The target is a bacterial pyridoxamine 5'-phosphate oxidase N-terminal domain-containing protein.

Target sequence: MCLIYRFNVPNRFQNIQFRQEIFGWRYMELAEAMSLLTENHTAVAITVNKAGNPQSTVVTTGMVDGKLCWISRGRTIKVKNIERTGRATVTVLNLVTRRYVTVEGTAIISHWPEETDEIDDHVKLLKEVYIAMDRSPSQSDFEFSETMKEEKRTVISITPEFVYGSLTQR

Starting antibody Fv, numbered sequentially along each chain: VH: EVQLVESGGGLVQPGGSLRLSCATSGYTFDNYAMHWVRQAPGKGLEWVASIFVDKGKTNYNQRFKGRFTISLDKSKRTAYLQMNSLRAEDTAVYYCASGGFNYFDYWGQGTLVTVSS VL: DIQMTQSPSSLSASVGDRVTITCRASQSVRKGIFNRLHWYQQKPGKAPKVLISYAKTLQSGVPSRFSGSGSGTDFTLTISSLQPEDFATYYCQHSRYTPRTFGQGTKVEIK

Here is the predicted structure of the unmutated complex.
């Protein structure tokens, strides 16, 4: 009969000082990471499923109003995980230099809205995220809006609470 | 090319009525809102009413106390402003505009309404 | 109703000048992260033209010398280097609540 060991780690470690004291991690200020986060767009998004396991997906990211954002279809596994947990962890990479920044924080899902006046707000947000991802649309504002109304994409936004990584070229 | 063309302005006596029309072309009419905005001579801009084309939902500036009604004919891609019980202070250039519900992307050149005895 | 107050009501400036126009709302025009404040240019005898939406987003075809900033109740339109075609009246407009209202306008004239 196999013995199973379980380590009880508190599930709600949100305090940066507590994490530094327990795990010895070094965190940086968001300002230190902004160059890498704004100039690099290849990322791995990590969410936690119902079983408590991490699920990772390659995404394209951009910084909008101090939040790390990407665009998704509204019914993906990572959207469902975020709706349940309210959190995500994303590592943004420079593939040439191997520098990276990981952002962890509260995640908000902005689905395609049902209210008519909010549709314009959401289209404006989508355009800002596309620009931040270095994918600026070439369409006119009217044509872009028509495309967005057909696609009805979701925006995922992370408020950075813990920021860490390596800014030194490897 | 997006085009909006107003018509139906003119001279009317106080207490009278007019219906303004705004014919549109060059975009998907049902995807946007239609708006009426007016400008009295030498004065600023004043929002009058909006209509949400696909669902027909209306919003009004209550300053006009129900005297003005916005409506649509989708088959003609046309919006209307019915103005009743007109007063001298309703004298203005009336613009139609299109776009989203928040700001006005495209404007017609306006039609003058003069209310005078 | 939200009152939108622009300052100044008029100004005289020369080509090449930096021009700053402010717009103050009587209450916040922000909904969530969205500042529902928009800027228009109007030349005499012509319809208004939208320049900036959502406080800072430059519309297609609008020159980069135009910019917007601000949040909540206080907003600014800036023209970094005034050109001959920029002499016009400028309006701010909110869309936070019904009724949508415009500022009283700022007339920019040749000095």
């Amino acid at each position: 009969m196999c013995l199973i060991y379980r380590f009880n780690v508190p599930n709600r470690f949100q305090n940066i000082q507590f994490r530094q004291e327990i795990f010895g991690w070094r965190y940086m200020e968001l300002a230190e990471a902004m160059s890498l986060l704004t100039e690099n767009h290849t990322a791995v998004a990590i969410t936690v499923n119902k079983a408590g396991n991490p699920q990772s997906t390659v995404v394209t990211t951009g910084m909008v109003d101090g939040k790390l954002c990407w665009i998704s279809r509204g019914r993906t596994i990572k959207v469902k995980n975020i709706e349940r947990t309210g959190r995500a962890t994303v590592t943004v990479l420079n593939l040439v230099t191997r520098r990276y920044v990981t952002v962890e924080g509260t995640a908000i899902i902005s689905h395609w809205p049902e209210e008519t006046d909010e549709i314009d707000d959401h289209v404006k947000l989508l355009k800002e995220v596309y620009i931040a991802m270095d994918r600026s649309p070439s369409q006119s504002d009217f044509e872009f809006s028509e495309t967005m109304k057909e696609e009805k994409r979701t925006v995922i936004s992370i408020t950075p609470e813990f920021v860490y990584g390596s800014l030194t070229q490897r | 090319e997006v085009q909006l063309v107003e018509s139906g302005g003119g001279l009317v006596q106080p207490g009278g009525s007019l219906r303004l029309s705004c014919a549109t072309s060059g975009y998907t009419f049902d995807n946007y809102a239609m708006h009426w905005v007016r400008q009295a001579p030498g004065k600023g801009l004043e929002w009058v009413a909006s209509i949400f084309v696909d669902k027909g939902k209306t919003n009004y500036n209550q300053r006009f106390k129900g005297r003005f009604t916005i409506s649509l004919d989708k088959s003609k891609r046309t919006a209307y402003l019915q103005m009743n019980s007109l007063r001298a202070e309703d004298t203005a250039v009336y613009y139609c505009a299109s776009g989203g519900f928040n700001y006005f992307d495209y404007w017609g050149q306006g039609t003058l309404v003069t209310v005078s005895s | 109703d939200i009152q939108m107050t622009q300052s100044p009501s008029s100004l005289s400036a020369s080509v090449g000048d930096r021009v700053t126009i402010t717009c103050r709302a009587s209450q916040s025009v922000r909904k969530g992260i969205f500042n529902r404040l928009h800027w228009y240019q109007q030349k005499p005898g012509k319809a208004p033209k939208v320049l900036i939406s959502y406080a800072k987003t430059l519309q297609s075809g609008v020159p980069s010398r135009f910019s917007g900033s601000g949040s909540g109740t206080d907003f600014t339109l800036t023209i970094s280097s005034l050109q001959p075609e920029d002499f016009a009246t400028y309006y701010c407009q909110h869309s936070r609540y019904t009724p949508r209202t415009f500022g009283q306008g700022t007339k920019v004239e040749i000095k």

All structures and binding outcomes here are computed predictions rather than measurements.

Trial 1. Is binding up, down or flat after heavy-chain F101Y + D105F?

Prediction: Up, and this becomes the baseline. Heavy-chain Y101 keeps the backbone hydrogen bond to target D120 and trades contact with D117 for a broader fit against T116, I119 and D120. Heavy-chain 105 makes no steady contact before or after, though removing its negative charge may suit this acidic surface. Neither edit is tested alone.

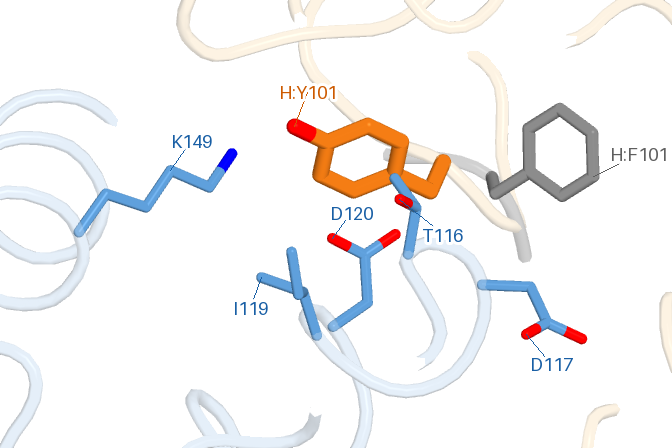
Heavy-chain F101Y, with the old side chain gray, the new one orange, and target T116, D117, I119, D120 and K149 blue. In every panel, a dashed line is a polar contact in that particular model; only those that persist from model to model count as bonds in the text.

Trial 2. Does heavy-chain D54S + Y101R give the target a stronger partner than the baseline?

Prediction: No, a weaker one, so the baseline stays. Heavy-chain R101 retains the backbone bond to target D120 but lies against D117, giving up tyrosine's broader fit. Heavy-chain N102 and light-chain R36 lose their bonds to the target's D117 backbone, which may contribute. Heavy-chain 54 only grazes target T116 either way.

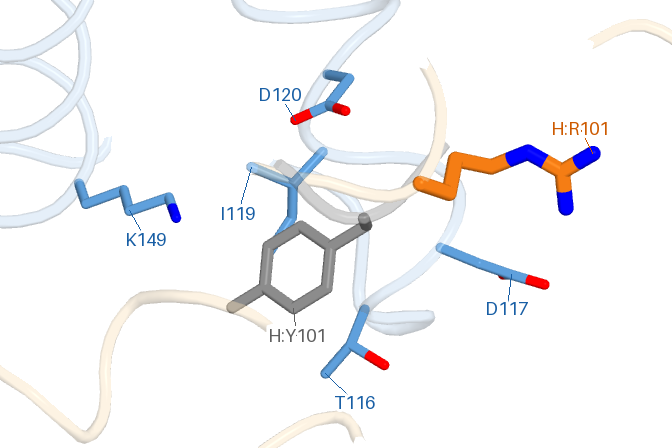
Heavy-chain Y101R beside target T116, D117, I119 and D120.

Trial 3. How does heavy-chain Y32F + light-chain K31T + Y54G alter the interaction?

Prediction: It is greatly diminished, and the edits are dropped. The variant cannot be placed reliably, so only the old contacts offer clues. Heavy-chain Y32 hydrogen-bonds to target E146, light-chain K31 forms a salt bridge with target E118, and light-chain Y54 hydrogen-bonds to target D121. The edits remove groups suited to each role.

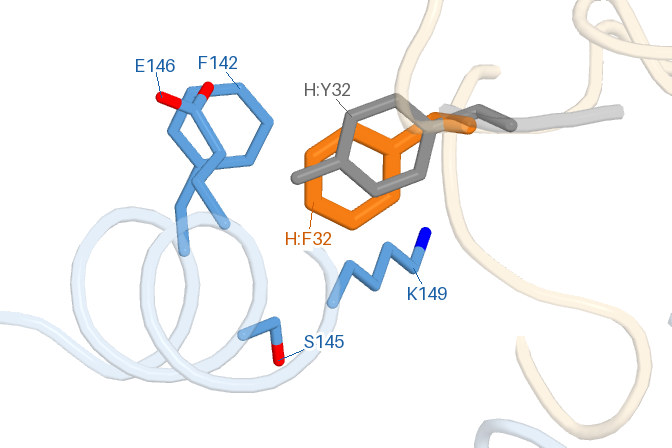
Heavy-chain Y32F beside target F142, S145, E146 and K149.

Trial 4. What is the net effect on binding of heavy-chain Y27D + light-chain F34L + Y54L?

Prediction: A large net loss, with no dependable pose, so the baseline stands. There, heavy-chain Y27 meets target F142, while light-chain F34 and Y54 together cover target D120, D121, K124 and L125. Leucine may replace these broad rings poorly, and aspartate is an unlikely partner for phenylalanine.

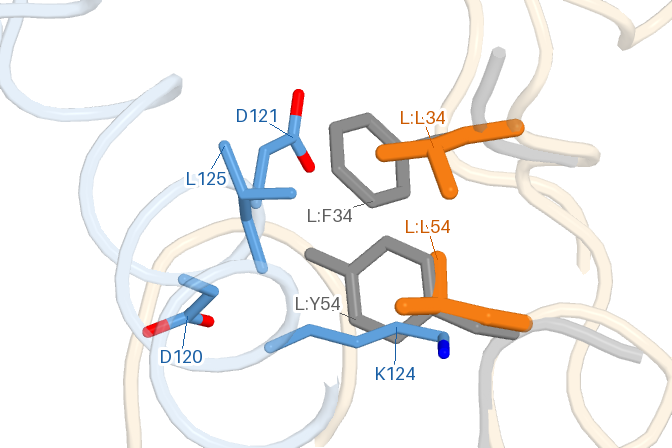
Light-chain Y54L + F34L, laid onto the earlier pose, with target D120, D121, K124 and L125.

Trial 5. How does heavy-chain G100S + light-chain L58R + S60G change affinity?

Prediction: It probably lowers it sharply, and the edits are discarded. In the baseline, light-chain S60 hydrogen-bonds to target D141, which light-chain L58 only brushes, and heavy-chain G100 skims target D120. Losing the serine hydroxyl or crowding the glycine site could matter, but the new pose is too uncertain to tell.

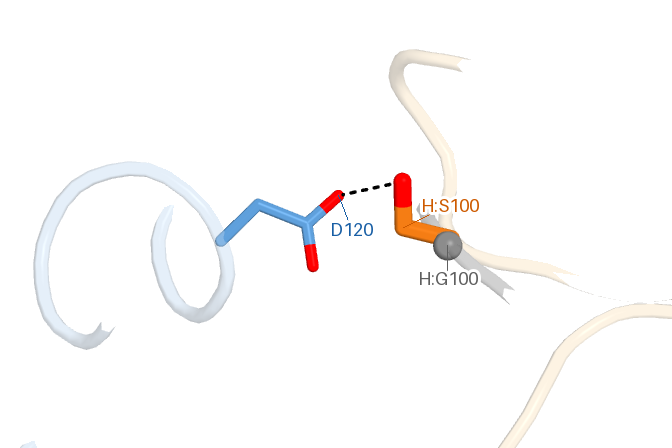
Heavy-chain G100S beside target D120.

Trial 6. Is binding up, down or flat after heavy-chain N31I + Y101K?

Prediction: Up, giving a new baseline with a shifted pose. Heavy-chain I31 exchanges asparagine's hydrogen bonds for packing against target F142, S145, E146 and K149. Heavy-chain K101 gives up the ring's packing but keeps the backbone bond to target D120 and adds a salt bridge to D121. Either edit could supply the gain.

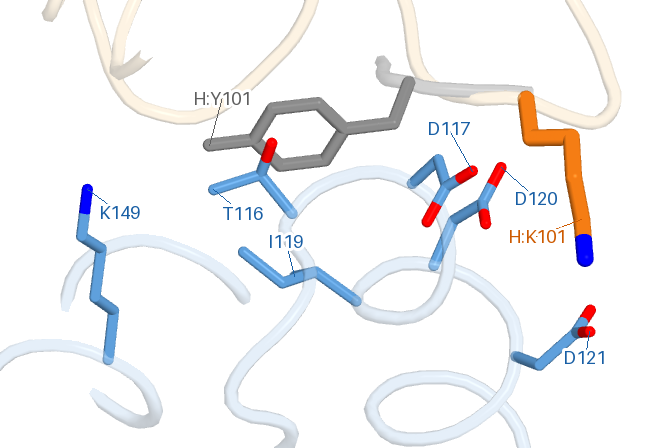
Heavy-chain Y101K beside target T116, I119, D120 and D121.

Trial 7. Does heavy-chain Y32L + G100R + light-chain T57Y make a stronger partner?

Prediction: No, a far weaker one with no trustworthy placement, and the baseline holds. Before the edits, heavy-chain Y32 rests against target I119, D120 and F142 and hydrogen-bonds to S145, while light-chain T57 bonds to target K124. Those contacts may be disrupted, and arginine may not fit where heavy-chain G100 approaches target D120.

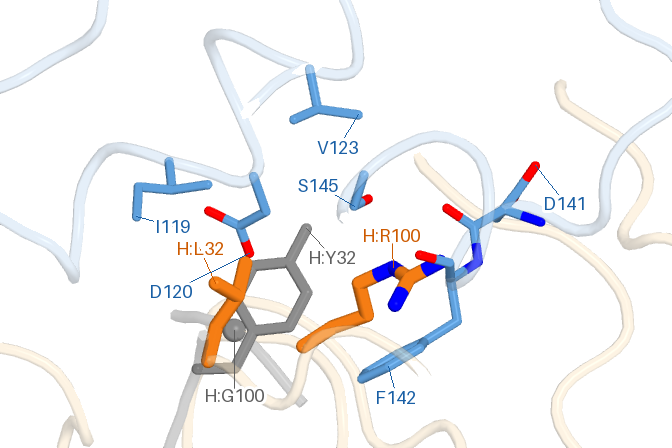
Heavy-chain Y32L + G100R, laid onto the earlier pose, with target I119, D120, F142 and S145.

Trial 8. How does heavy-chain Y32N + F52R + K101Y alter the interaction?

Prediction: It is enhanced, and all three edits carry forward. The pose shifts again. Heavy-chain N32 replaces tyrosine's contacts with hydrogen bonds to target E146 and K149, a pair suited to an amide that both donates and accepts. Heavy-chain R52 adds a hydrogen bond to target T116, where phenylalanine offers only packing. Heavy-chain Y101 trades the salt bridge for contact with target T116, I119, D120 and K149. The credit cannot be divided among them.

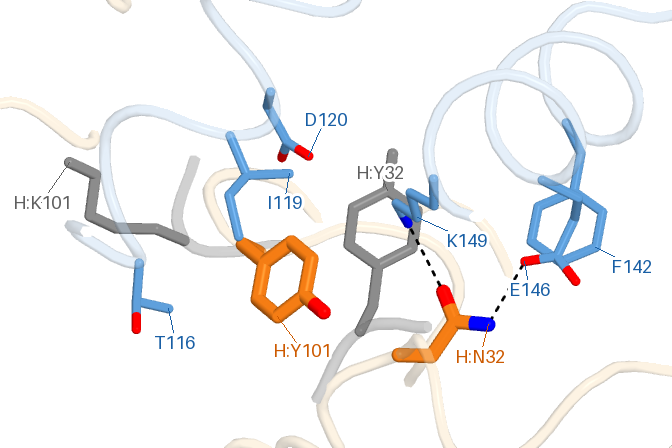
Heavy-chain K101Y + Y32N, with the old binder laid onto the new pose, beside target T116, I119, D120, F142, E146 and K149.

Trial 9. What is the net effect of heavy-chain F105I + light-chain Y54P?

Prediction: A large net loss in binding, so neither edit is kept. Heavy-chain 105, which by now reaches target F142, still does so as isoleucine. Light-chain P54 touches target K124 but loses tyrosine's packing against D120 and D121 and its hydrogen bonds to D121, making it the likelier cause.

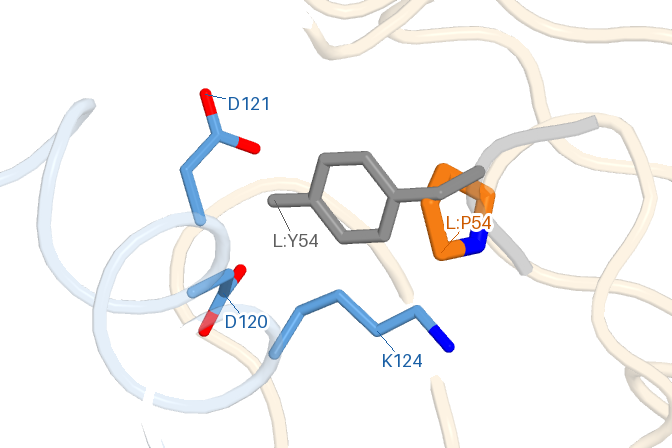
Light-chain Y54P beside target D120, D121 and K124.

Trial 10. How does heavy-chain I31Y + N102L + F105E change affinity?

Prediction: It probably leaves it about unchanged, and the baseline stays. Heavy-chain Y31 covers target E146, K149 and E150 as isoleucine does, adding a backbone bond to K149. Heavy-chain L102 loses the bond to target D117 but keeps its backbone bond to D120, and heavy-chain E105 largely lets go of target F142. Gains and losses may cancel.

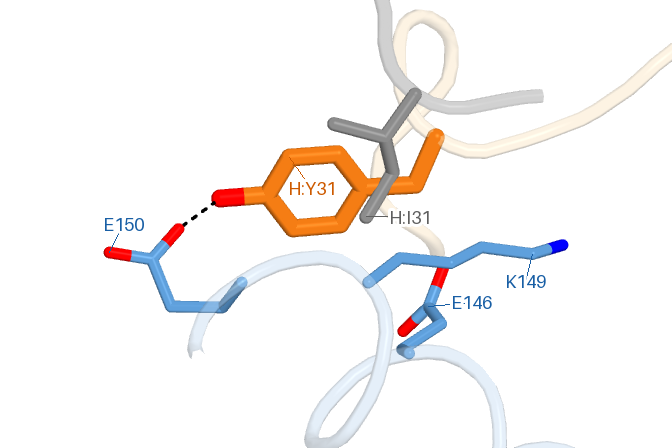
Heavy-chain I31Y beside target E146, K149 and E150.

Trial 11. Is binding up, down or flat after heavy-chain T28R + F105L + light-chain Y54G?

Prediction: Far down, and the edits are dropped. Heavy-chain R28 keeps the backbone bond to target E146 and gains a salt bridge with E150, while heavy-chain L105 still meets target F142. Light-chain G54, however, retains only a faint touch on target K124. Losing tyrosine's ring and its bonds to target D121 seems to outweigh the new charge pair.

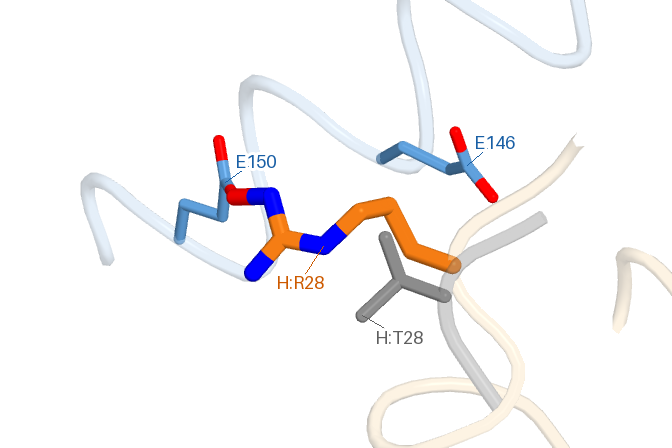
Heavy-chain T28R beside target E146 and E150.

Trial 12. Does light-chain I33N + F34K + Y54W give the target a stronger partner?

Prediction: No, a much weaker one whose pose is unresolved, so the baseline remains. Light-chain I33 hardly reaches the target, whereas light-chain F34 and Y54 both lie against target D121 and K124. Tryptophan is bulkier than tyrosine and lacks its hydroxyl, so aromatic character alone may not suffice, though the other edits could also be responsible.

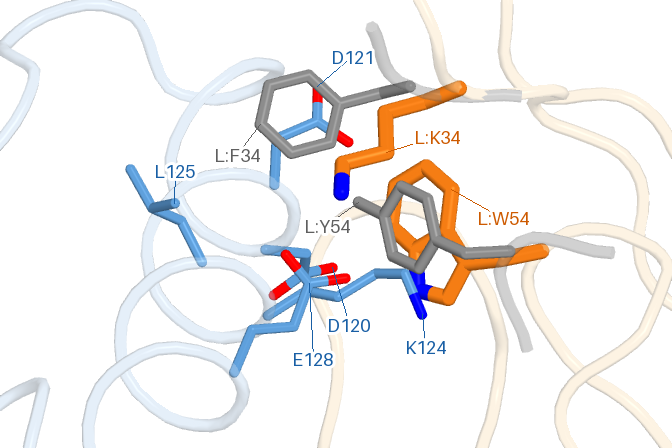
Light-chain Y54W + F34K beside target D120, D121, K124, L125 and E128.

Trial 13. How does heavy-chain I31L + R52P + Y106S alter the interaction?

Prediction: It is enhanced, and this becomes the baseline. Heavy-chain L31 preserves the packing against target E146, K149 and E150 and adds a backbone bond to K149. Heavy-chain P52 gives up the bond to target T116, and heavy-chain S106 still contacts target F142. Elsewhere, heavy-chain N32 reaches target F142 and light-chain Q59 bonds to target D141. The edited residues' contacts do not clearly explain the gain.

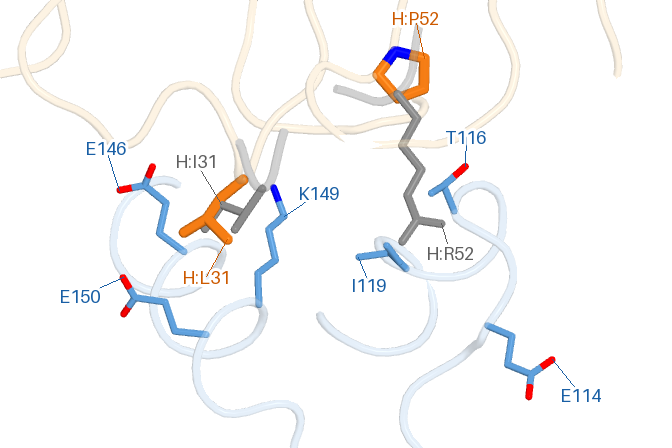
Heavy-chain I31L + R52P beside target T116, E146, K149 and E150.

Trial 14. What is the net effect of heavy-chain L31P + S98V + light-chain S60Y?

Prediction: A large net loss in binding, leaving the baseline in place. Heavy-chain P31 and V98 both settle against target F142, but leucine's packing disappears, and heavy-chain T28 and N32 lose their bonds to target E146, perhaps because proline reshapes the loop. Light-chain Y60 trades a backbone bond to target D141 for contact with S138, Q139 and S140. The new contacts apparently fail to compensate.

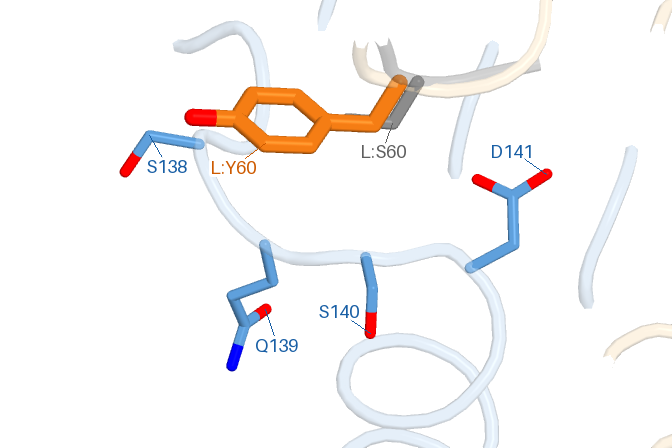
Light-chain S60Y beside target S138, Q139, S140 and D141.

Trial 15. How does heavy-chain T28N + Y101H change affinity?

Prediction: It probably leaves it much the same, and the baseline is retained. Heavy-chain N28 keeps the backbone bond to target E146. Heavy-chain H101 no longer packs against target D120 but preserves the backbone bond to it and the contacts with T116, I119 and K149, suggesting that a smaller ring can serve.

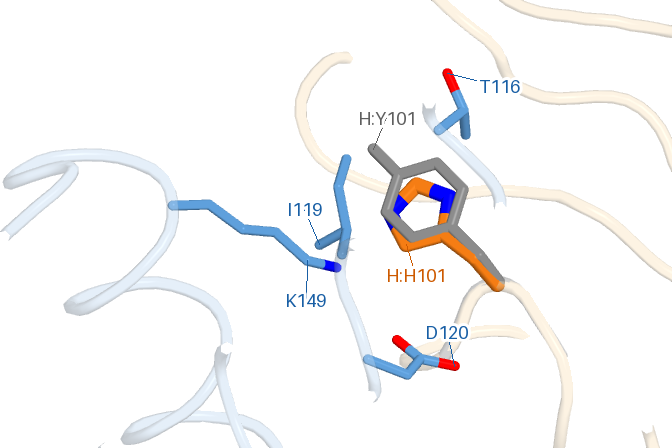
Heavy-chain Y101H beside target T116, I119, D120 and K149.

The best design comes from trial 13 and is predicted to bind far better than the start, with a confidently modelled interface. It carries heavy-chain N31L + Y32N + F52P + F101Y + D105F + Y106S and an unchanged light chain.

Final design: VH: EVQLVESGGGLVQPGGSLRLSCATSGYTFDLNAMHWVRQAPGKGLEWVASIPVDKGKTNYNQRFKGRFTISLDKSKRTAYLQMNSLRAEDTAVYYCASGGYNYFFSWGQGTLVTVSS VL: DIQMTQSPSSLSASVGDRVTITCRASQSVRKGIFNRLHWYQQKPGKAPKVLISYAKTLQSGVPSRFSGSGSGTDFTLTISSLQPEDFATYYCQHSRYTPRTFGQGTKVEIK

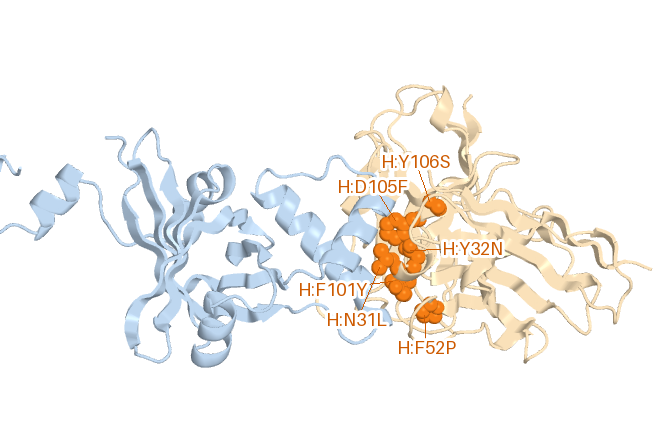
The final complex, with the target pale blue, the binder pale orange and side chains that differ from the start as orange spheres.

The predictions favor a binder that spans two acidic helical patches on the target. At the first, around target T116 to L125, they favor keeping light-chain K31 and R36 positive for salt bridges, light-chain F34 aromatic, and light-chain Y54 as tyrosine for both packing and hydrogen bonds to target D121. Heavy-chain 101 and 102 hold target D120 through their backbones and allow more variety, with tyrosine at 101 giving a broad fit.

At the second, target D141 to E150, they favor a sizeable hydrophobic side chain such as leucine at heavy-chain 31, an amide at heavy-chain 32 for target E146 and K149, and packing around target F142 from heavy-chain Y27 and F105. Light-chain S60 holds target D141.

The predictions argue against replacing light-chain Y54, F34 or S60, enlarging heavy-chain G100, or putting proline at heavy-chain 31. Each warning rests on combined edits, with the most consistent evidence pointing to keeping light-chain Y54.